The target is a copper amine oxidase N-terminal domain-containing protein from Paenibacillus.

Target sequence: MKNRLFTFVALGVILSGTLIYGNFNIGNSTTVLAKSQDIQDMTVQVQHETVYINDLSDLNGELQIKADEIEWYEGEEANTVFVEQEPNAGIDYAPDGYYIVNEQETNETLKIADDATVTVQIYDRTGDIKDIDIQWDEEISLDKFAELYGDTTNMDMSVFPYHLTIENGEVTQIVQQYIP

Starting binder sequence: QIRPPHYLKGARFDPNLALIYYINFYKENKDEVTAEEVYEVFKRVLEKYSDKVSKEKAEELLKLFKKLLKEL

The two are predicted to dock like this:
């Protein structure tokens, strides 16, 4: 029986690294504790990026993206940035409720963790364009996302920004940002 | 009241996404807008962004859009 992910993480951090393993000294146990301490010292660099995904590819069974990091603004921040960036527009608010700054386009390669979560708002569910609509916060598999990204017949998934969570240089969460 | 997206300089324009947007807008607002009103707005959007969509593609999408509106 497989354990739930949250239970496994708790056991991996707490029971294997902290409360169980203090002064219990079997040779392999000492080595494991040292590795756990080294892993813990290295484990948490959490970064959030909003990106355009310009490529999604499979390299030797591992998915990776080429990402263009953007500045994504909503609400009053979008109004402020819009006025600064569009001084000649004749209005003082972001008309679509968001604003994107992407003055220096980049192309960062990021590996996607095997257990990464993917949340989407809109995609081609049926192959029939008239059936495409928004279903907020649907979780899909990473393999399904790769299939959707590669099929531009009715919808090019690359036109949306994506909010990424990146842990120790690997993408662990991908959330599609709907824009019209 | 039909407000077209503005597609400011950092956003990407896709004419298929625009078609999808206005089809769903019509579905959700059939009591407030006519199919003809939505068609004319979509046509104006394609014209506004004519440097990003070929005339052939725009004509294909307008024919498809009209067909889809009749089915709703």
């Amino acid at each position: 029986m497989k354990n739930r992910l949250f239970t496994f993480v708790a056991l991996g951090v707490i029971l294997s690294g902290t409360l169980i393993y203090g002064n219990f000294n079997i040779g392999n146990s000492t080595t494991v504790l040292a590795k756990s301490q080294d892993i813990q010292d290295m484990t948490v660099q959490v970064q959030h990026e909003t990106v355009y995904i310009n490529d999604l590819s499979d390299l030797n069974g591992e998915l990776q993206i080429k990402a263009d990091e953007i500045e994504w603004y909503e609400g009053e921040e979008a109004n402020t940035v819009f006025v600064e960036q569009e001084p000649n527009a004749g209005i003082d608010y972001a008309p679509d409720g968001y604003y994107i700054v992407n003055e220096q386009e980049t192309n960062e390669t990021l590996k996607i963790a095997d257990d990464a979560t993917v949340t989407v708002q809109i995609y081609d569910r049926t192959g029939d364009i008239k059936d495409i609509d928004i279903q907020w916060d649907e979780e899909i598999s990473l393999d399904k996302f790769a299939e959707l990204y590669g099929d531009t017949t009715n919808m090019d998934m690359s036109v949306f920004p994506y909010h990424l969570t990146i842990e120790n240089g690997e993408v662990t969460q991908i959330v599609q940002q709907y824009i019209p | 009241q039909i407000r077209p997206p503005h597609y400011l300089k950092g956003a990407r324009f896709d004419p298929n996404l625009a078609l999808i947007y206005y089809i769903n807008f019509y579905k959700e607002n059939k009591d407030e807008v006519t199919a003809e009103e939505v068609y004319e707005v979509f046509k104006r959007v394609l014209e506004k962004y004519s440097d990003k969509v070929s005339k052939e593609k725009a004509e294909e999408l307008l024919k498809l859009f009209k067909k889809l509106l009749k089915e709703l």

All structures and binding outcomes here are computed, not measured.

The first variant is A11S+E28G. Binder loop residue Ala11 grazes target Tyr52, Ile100 and Ile179, while Glu28, in the binder's first helix, has no stable partner. On this prediction, the pair would make binding stronger, so it becomes the incumbent, the design that further substitutions build on. Ser11 brushes target Tyr52, Tyr98 and Ile100, and Gly28 remains unengaged. These contacts do not explain the gain, and neither substitution can take sole credit.

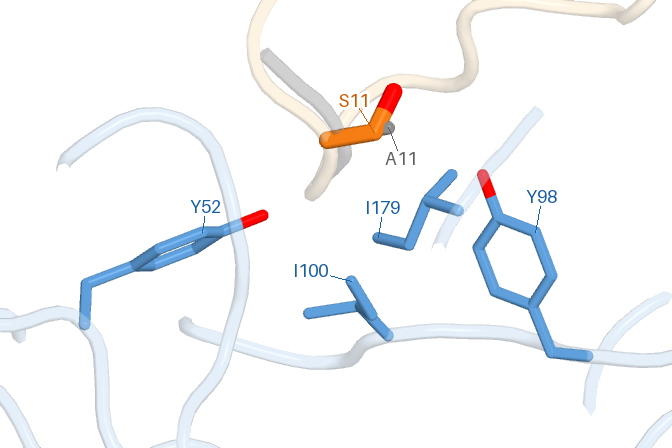
A11S beside target Tyr52, Tyr98, Ile100 and Ile179, with the old side chain gray, the new one orange and target residues blue. Throughout, dashed lines are the polar contacts of just the one model drawn; a bond that most other predictions lack is treated as absent in the text.

K9R changes a loop lysine that lightly touches target Gln85, Glu86 and Tyr99. It is predicted to weaken binding and is dropped. The arginine hydrogen-bonds to target Gln85, so the contacts offer no clear reason for the loss.

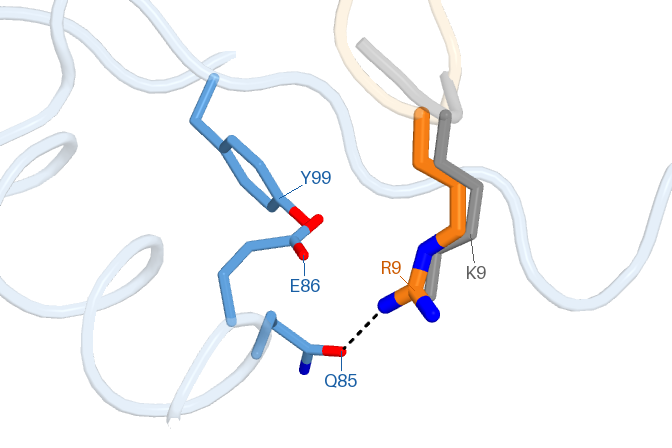
K9R with target Gln85, Glu86 and Tyr99.

R3L replaces a loop arginine that forms a salt bridge with target Asp96. The variant roughly ties on predicted affinity, and the incumbent stays. Leu3 finds no lasting partner, suggesting that the bridge adds little in this design.

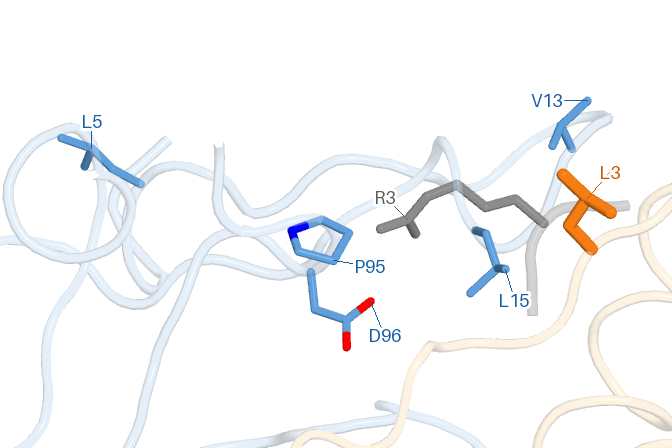
R3L with target Leu5, Pro95 and Asp96.

L68I alters a third-helix leucine resting against target Lys130. In silico, it looks like an upgrade, and it is carried forward. Ile68 keeps that contact, while binder Ile23 also settles against target Lys130 and binder Leu19 leaves target Ile129. Branching closer to the backbone may adjust how the helices meet this patch.

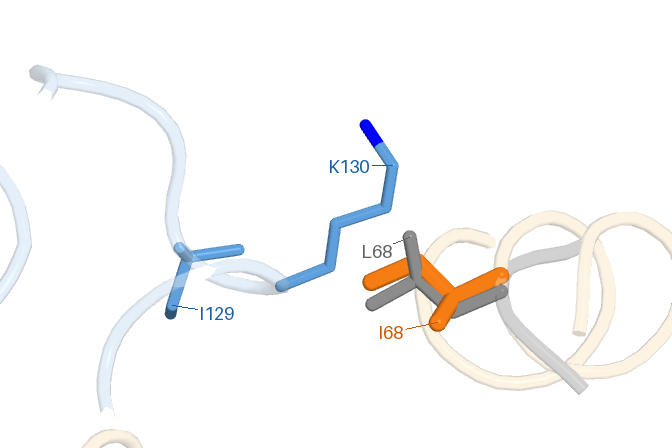
L68I with target Ile129 and Lys130.

K9R+L64R changes Lys9, still skimming target Gln85, Glu86 and Tyr99, and third-helix Leu64, which just reaches target Ile129. Built from the incumbent, it is predicted to be a far weaker binder and is discarded. Arg9 only grazes target Asp96, while Arg64 lies against target Ile129 and hydrogen-bonds to Asn154. Binder Asn16 loses its own bond to that asparagine, so Arg64 may displace it, although K9R was already unfavorable alone.

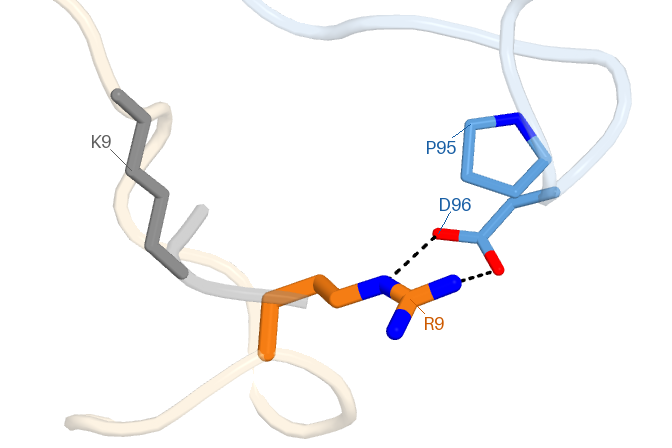
K9R with target Pro95 and Asp96, the old binder laid onto the new pose.

S11A+N29Y restores alanine where serine brushes target Tyr52, Tyr98, Ile100 and Ile179, and replaces an unengaged first-helix asparagine. Its computed affinity is higher, making it the incumbent. Ala11 remains a marginal contact, but Tyr29 reaches target Arg4 and Phe8, and binder His6 gains target Phe82 and Glu86. An aromatic ring suits both arginine and phenylalanine neighbors, which plausibly helps, though N29Y is not tested alone.

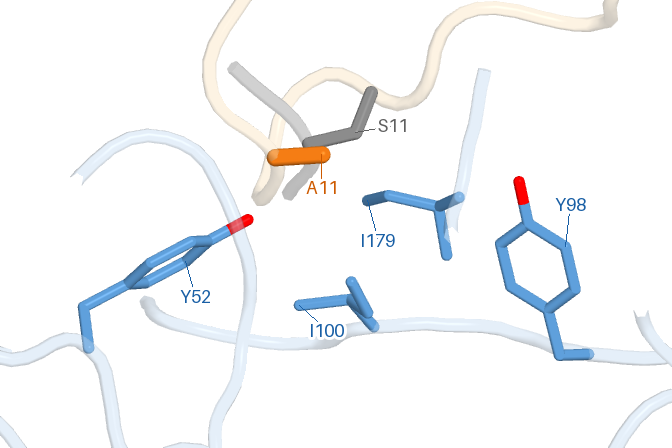
S11A with target Tyr52, Tyr98, Ile100 and Ile179.

R3L is now tried on this incumbent, where Arg3 still pairs with target Asp96. On this prediction, it would make binding weaker, so arginine stays. Leu3 again holds nothing steadily, and binder His6 loses target Phe82 and Glu86. The earlier tie preceded those histidine contacts, so the salt bridge may matter more when it supports this loop arrangement.

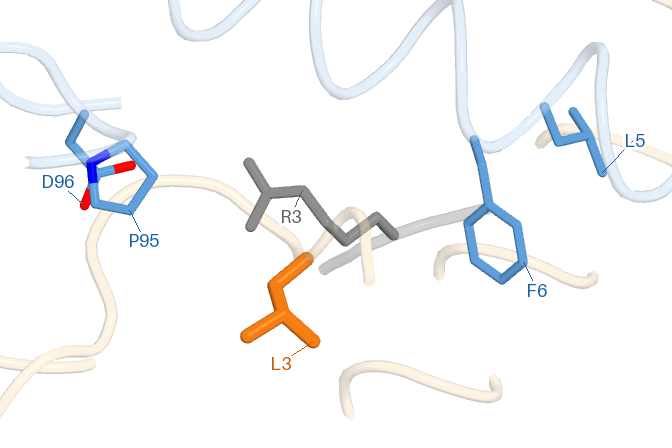
R3L with target Leu5, Phe6, Pro95 and Asp96.

N16F+K27I replaces first-helix residues that hydrogen-bond to the target backbone at Asn154 and Lys130, respectively. The pair greatly weakens modelled binding and is set aside. Phe16 lies against target Ile129, Asn154 and Met155, Ile27 scarcely reaches target Met1 and Arg4, and the binder shifts. Neither new side chain can donate a hydrogen bond, so the helix may lose the anchors that position it.

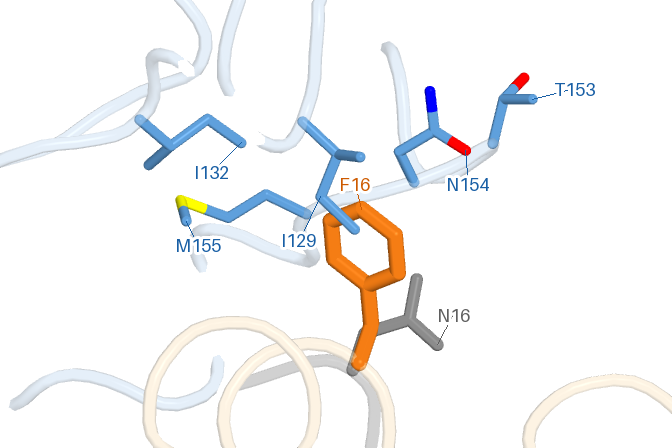
N16F with target Ile129, Asn154 and Met155.

L8S+R12K changes two loop residues. Leu8 nestles against target Tyr98, Tyr99 and Ile100. Arg12 rests on target Tyr52 and Val159, hydrogen-bonds to Asn54 and the Ser158 backbone, and bonds to Tyr52 through its own backbone. Against the incumbent, the variant loses on predicted affinity and is dropped. Ser8 gains a bond to the target Ile100 backbone but gives up Tyr98, while Lys12 keeps the hydrogen bonds but loses target Val159. Reduced nonpolar contact may outweigh the added bonding.

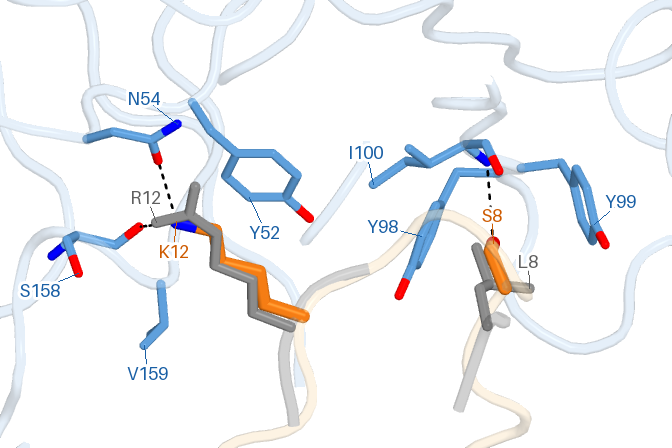
L8S+R12K with target Tyr52, Asn54, Tyr98, Tyr99, Ile100 and Val159.

A11K puts a long, charged side chain where alanine lightly meets target Tyr52, Ile100 and Ile179. Computationally, it looks like a downgrade, and alanine stays. Lys11 leans on target Ile179 and hydrogen-bonds to Tyr98 and the Pro180 backbone. However, binder Arg3 loses its salt bridge and binder His6 its bond to target Glu86, so accommodating lysine may cost the loop more than it gains.

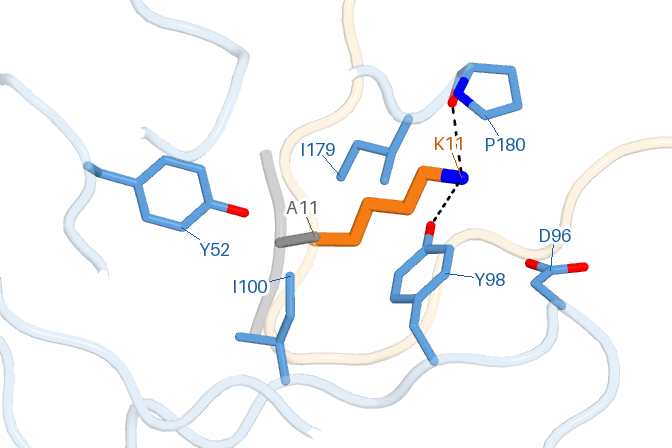
A11K with target Tyr98, Ile179 and Pro180.

R3K+H6Y changes Arg3, the partner of target Asp96, and loop residue His6. The histidine contacts target Phe82, Glu86 and Pro95, hydrogen-bonding to Glu86 and, through its backbone, to Asp96. The variant is expected to be the weaker binder, so the incumbent stands. Lys3 has no stable contact, and Tyr6 retains only target Pro95 and Asp96. Positive charge alone apparently does not secure the salt bridge, though either substitution could cause the loss.

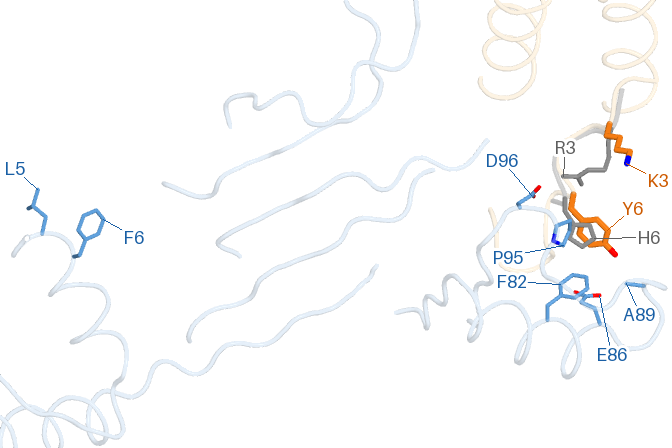
R3K+H6Y with target Phe82, Glu86, Pro95 and Asp96.

R12D+Y29W alters the arginine spanning target Tyr52, Asn54, Ser158 and Val159, and the tyrosine against target Arg4 and Phe8. Its computed affinity is far lower than the incumbent's, and it is discarded. Neither new residue keeps a steady contact, and the binder moves. Aspartate is probably too short, and of unsuitable charge, to replace arginine, while tryptophan may fit poorly. Their effects cannot be separated here.

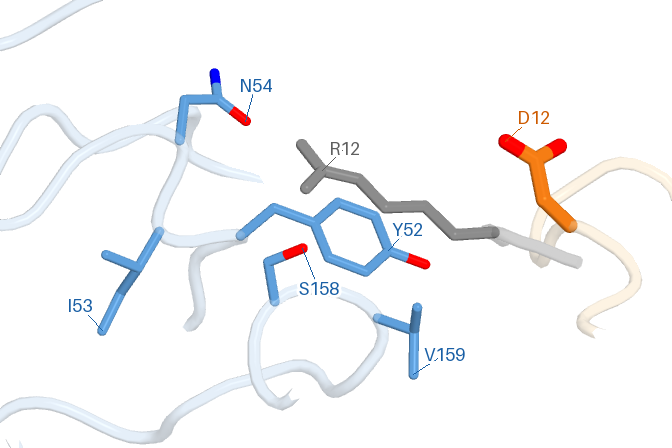
R12D with target Tyr52, Asn54, Ser158 and Val159.

N24L replaces a first-helix asparagine that touches target Asp133 and hydrogen-bonds to the Ile132 backbone. On this prediction, binding would be weaker, so asparagine stays. Leu24 meets target Asp133 and Ile134 but cannot make the hydrogen bond, and binder Arg3 loses its salt bridge. The new nonpolar contact seems insufficient compensation.

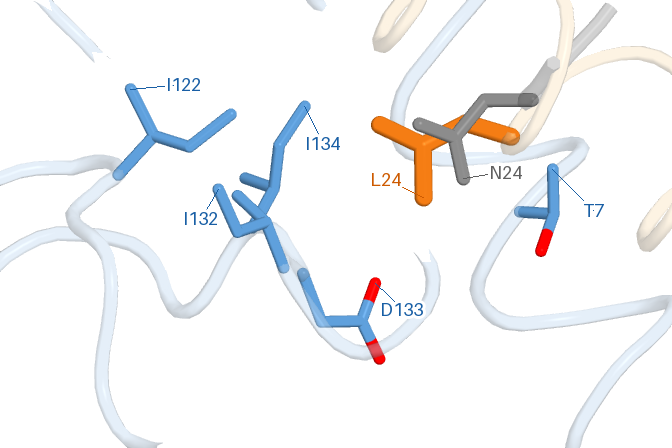
N24L with target Ile132, Asp133 and Ile134.

H6Y+K27W changes the histidine beside target Phe82, Glu86, Pro95 and Asp96, and the lysine bonded to the target Lys130 backbone. It weakens predicted binding and is not kept. Tyr6 loses target Glu86, and Trp27 trades the backbone bond for contact with target Arg4 and Phe6. As in the earlier variants at these positions, lost polar contacts are a plausible cause.

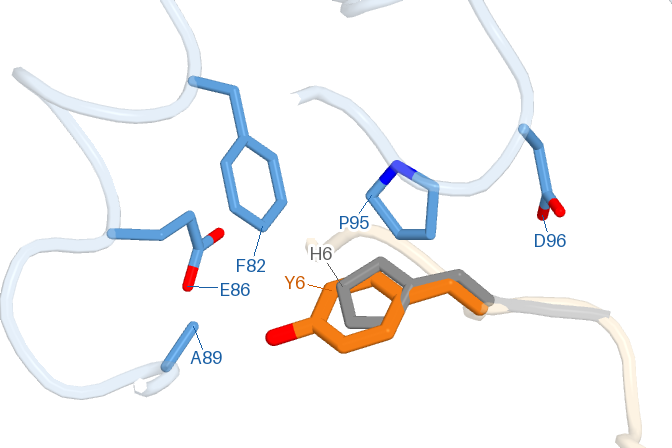
H6Y with target Phe82, Glu86, Pro95 and Asp96.

R12K+I68M changes the arginine held by target Tyr52, Asn54, Ser158 and Val159, and the isoleucine against target Lys130. The variant loses heavily on modelled affinity, leaving the incumbent in place. Met68 still meets target Lys130, but the binder shifts and Lys12 loses the hydrogen bonds to target Tyr52 and Ser158. Lysine reproduces only part of arginine's network in both variants containing it, which may contribute, as may methionine's flexibility.

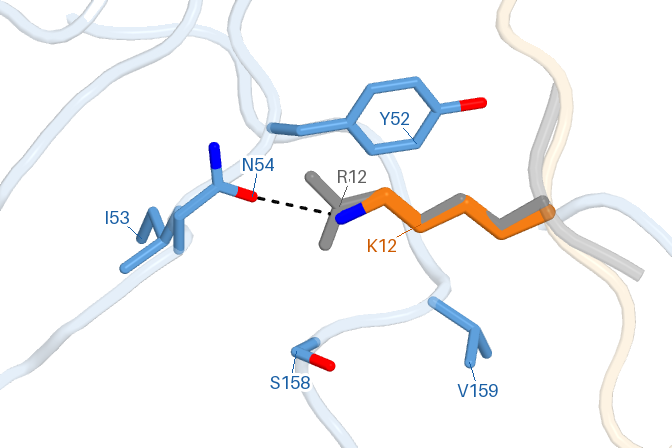
R12K with target Tyr52, Asn54, Ser158 and Val159.

D14W replaces a loop aspartate that touches target Val159 and sits near the like-charged Asp156. In silico, it looks like a large downgrade and is dropped. Trp14 contacts both target residues, but binder Arg3 loses its salt bridge and binder His6 loses target Phe82 and the bond to Glu86. The bulky ring may disturb the loop enough to outweigh any relief from charge repulsion.

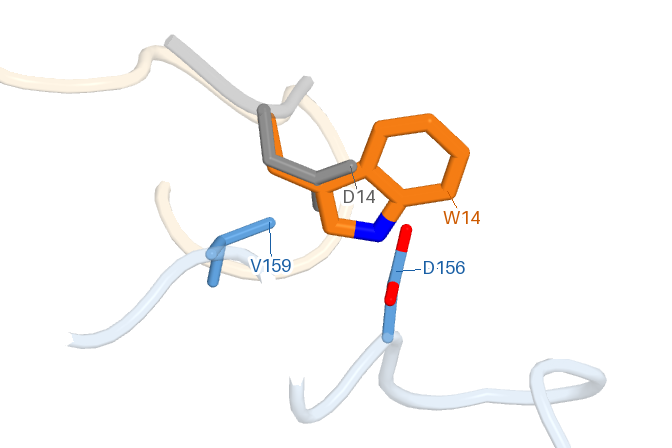
D14W with target Asp156 and Val159.

The best design overall carries E28G+N29Y+L68I, with position 11 back at alanine. It is predicted to bind far better than the start, with a confidently modelled interface.

Final binder sequence: QIRPPHYLKGARFDPNLALIYYINFYKGYKDEVTAEEVYEVFKRVLEKYSDKVSKEKAEELLKLFKKILKEL

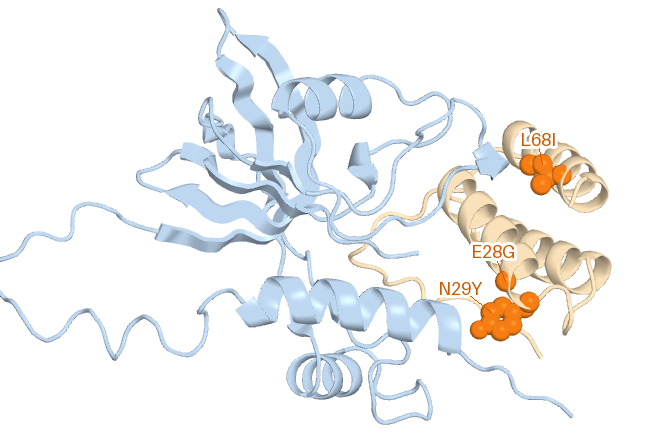
The final complex, with the target pale blue, the binder pale orange and side chains that differ from the start as orange spheres.

In the binder's loop, the predictions favor arginine at 12 to span target Tyr52, Asn54, Ser158 and Val159, and arginine at 3 to pair with target Asp96. They also favor histidine at 6 beside target Phe82 and Glu86, leucine at 8 against target Tyr98 to Ile100, lysine over arginine at 9, and a small residue at 11.

In the binder's helices, they favor hydrogen-bond donors at 16, 24 and 27, facing the target backbone at Asn154, Ile132 and Lys130. Tyrosine at 29 appears to suit target Arg4 and Phe8, and isoleucine at 68 suits target Lys130. The preferences at 6, 8, 12, 16, 27 and 29 rest on paired substitutions and are less certain.

The predictions disfavor trading those donors for hydrophobic side chains, shortening binder Arg12, or adding bulk such as lysine at 11 or tryptophan at 14, where new local contacts come with losses elsewhere in the interface.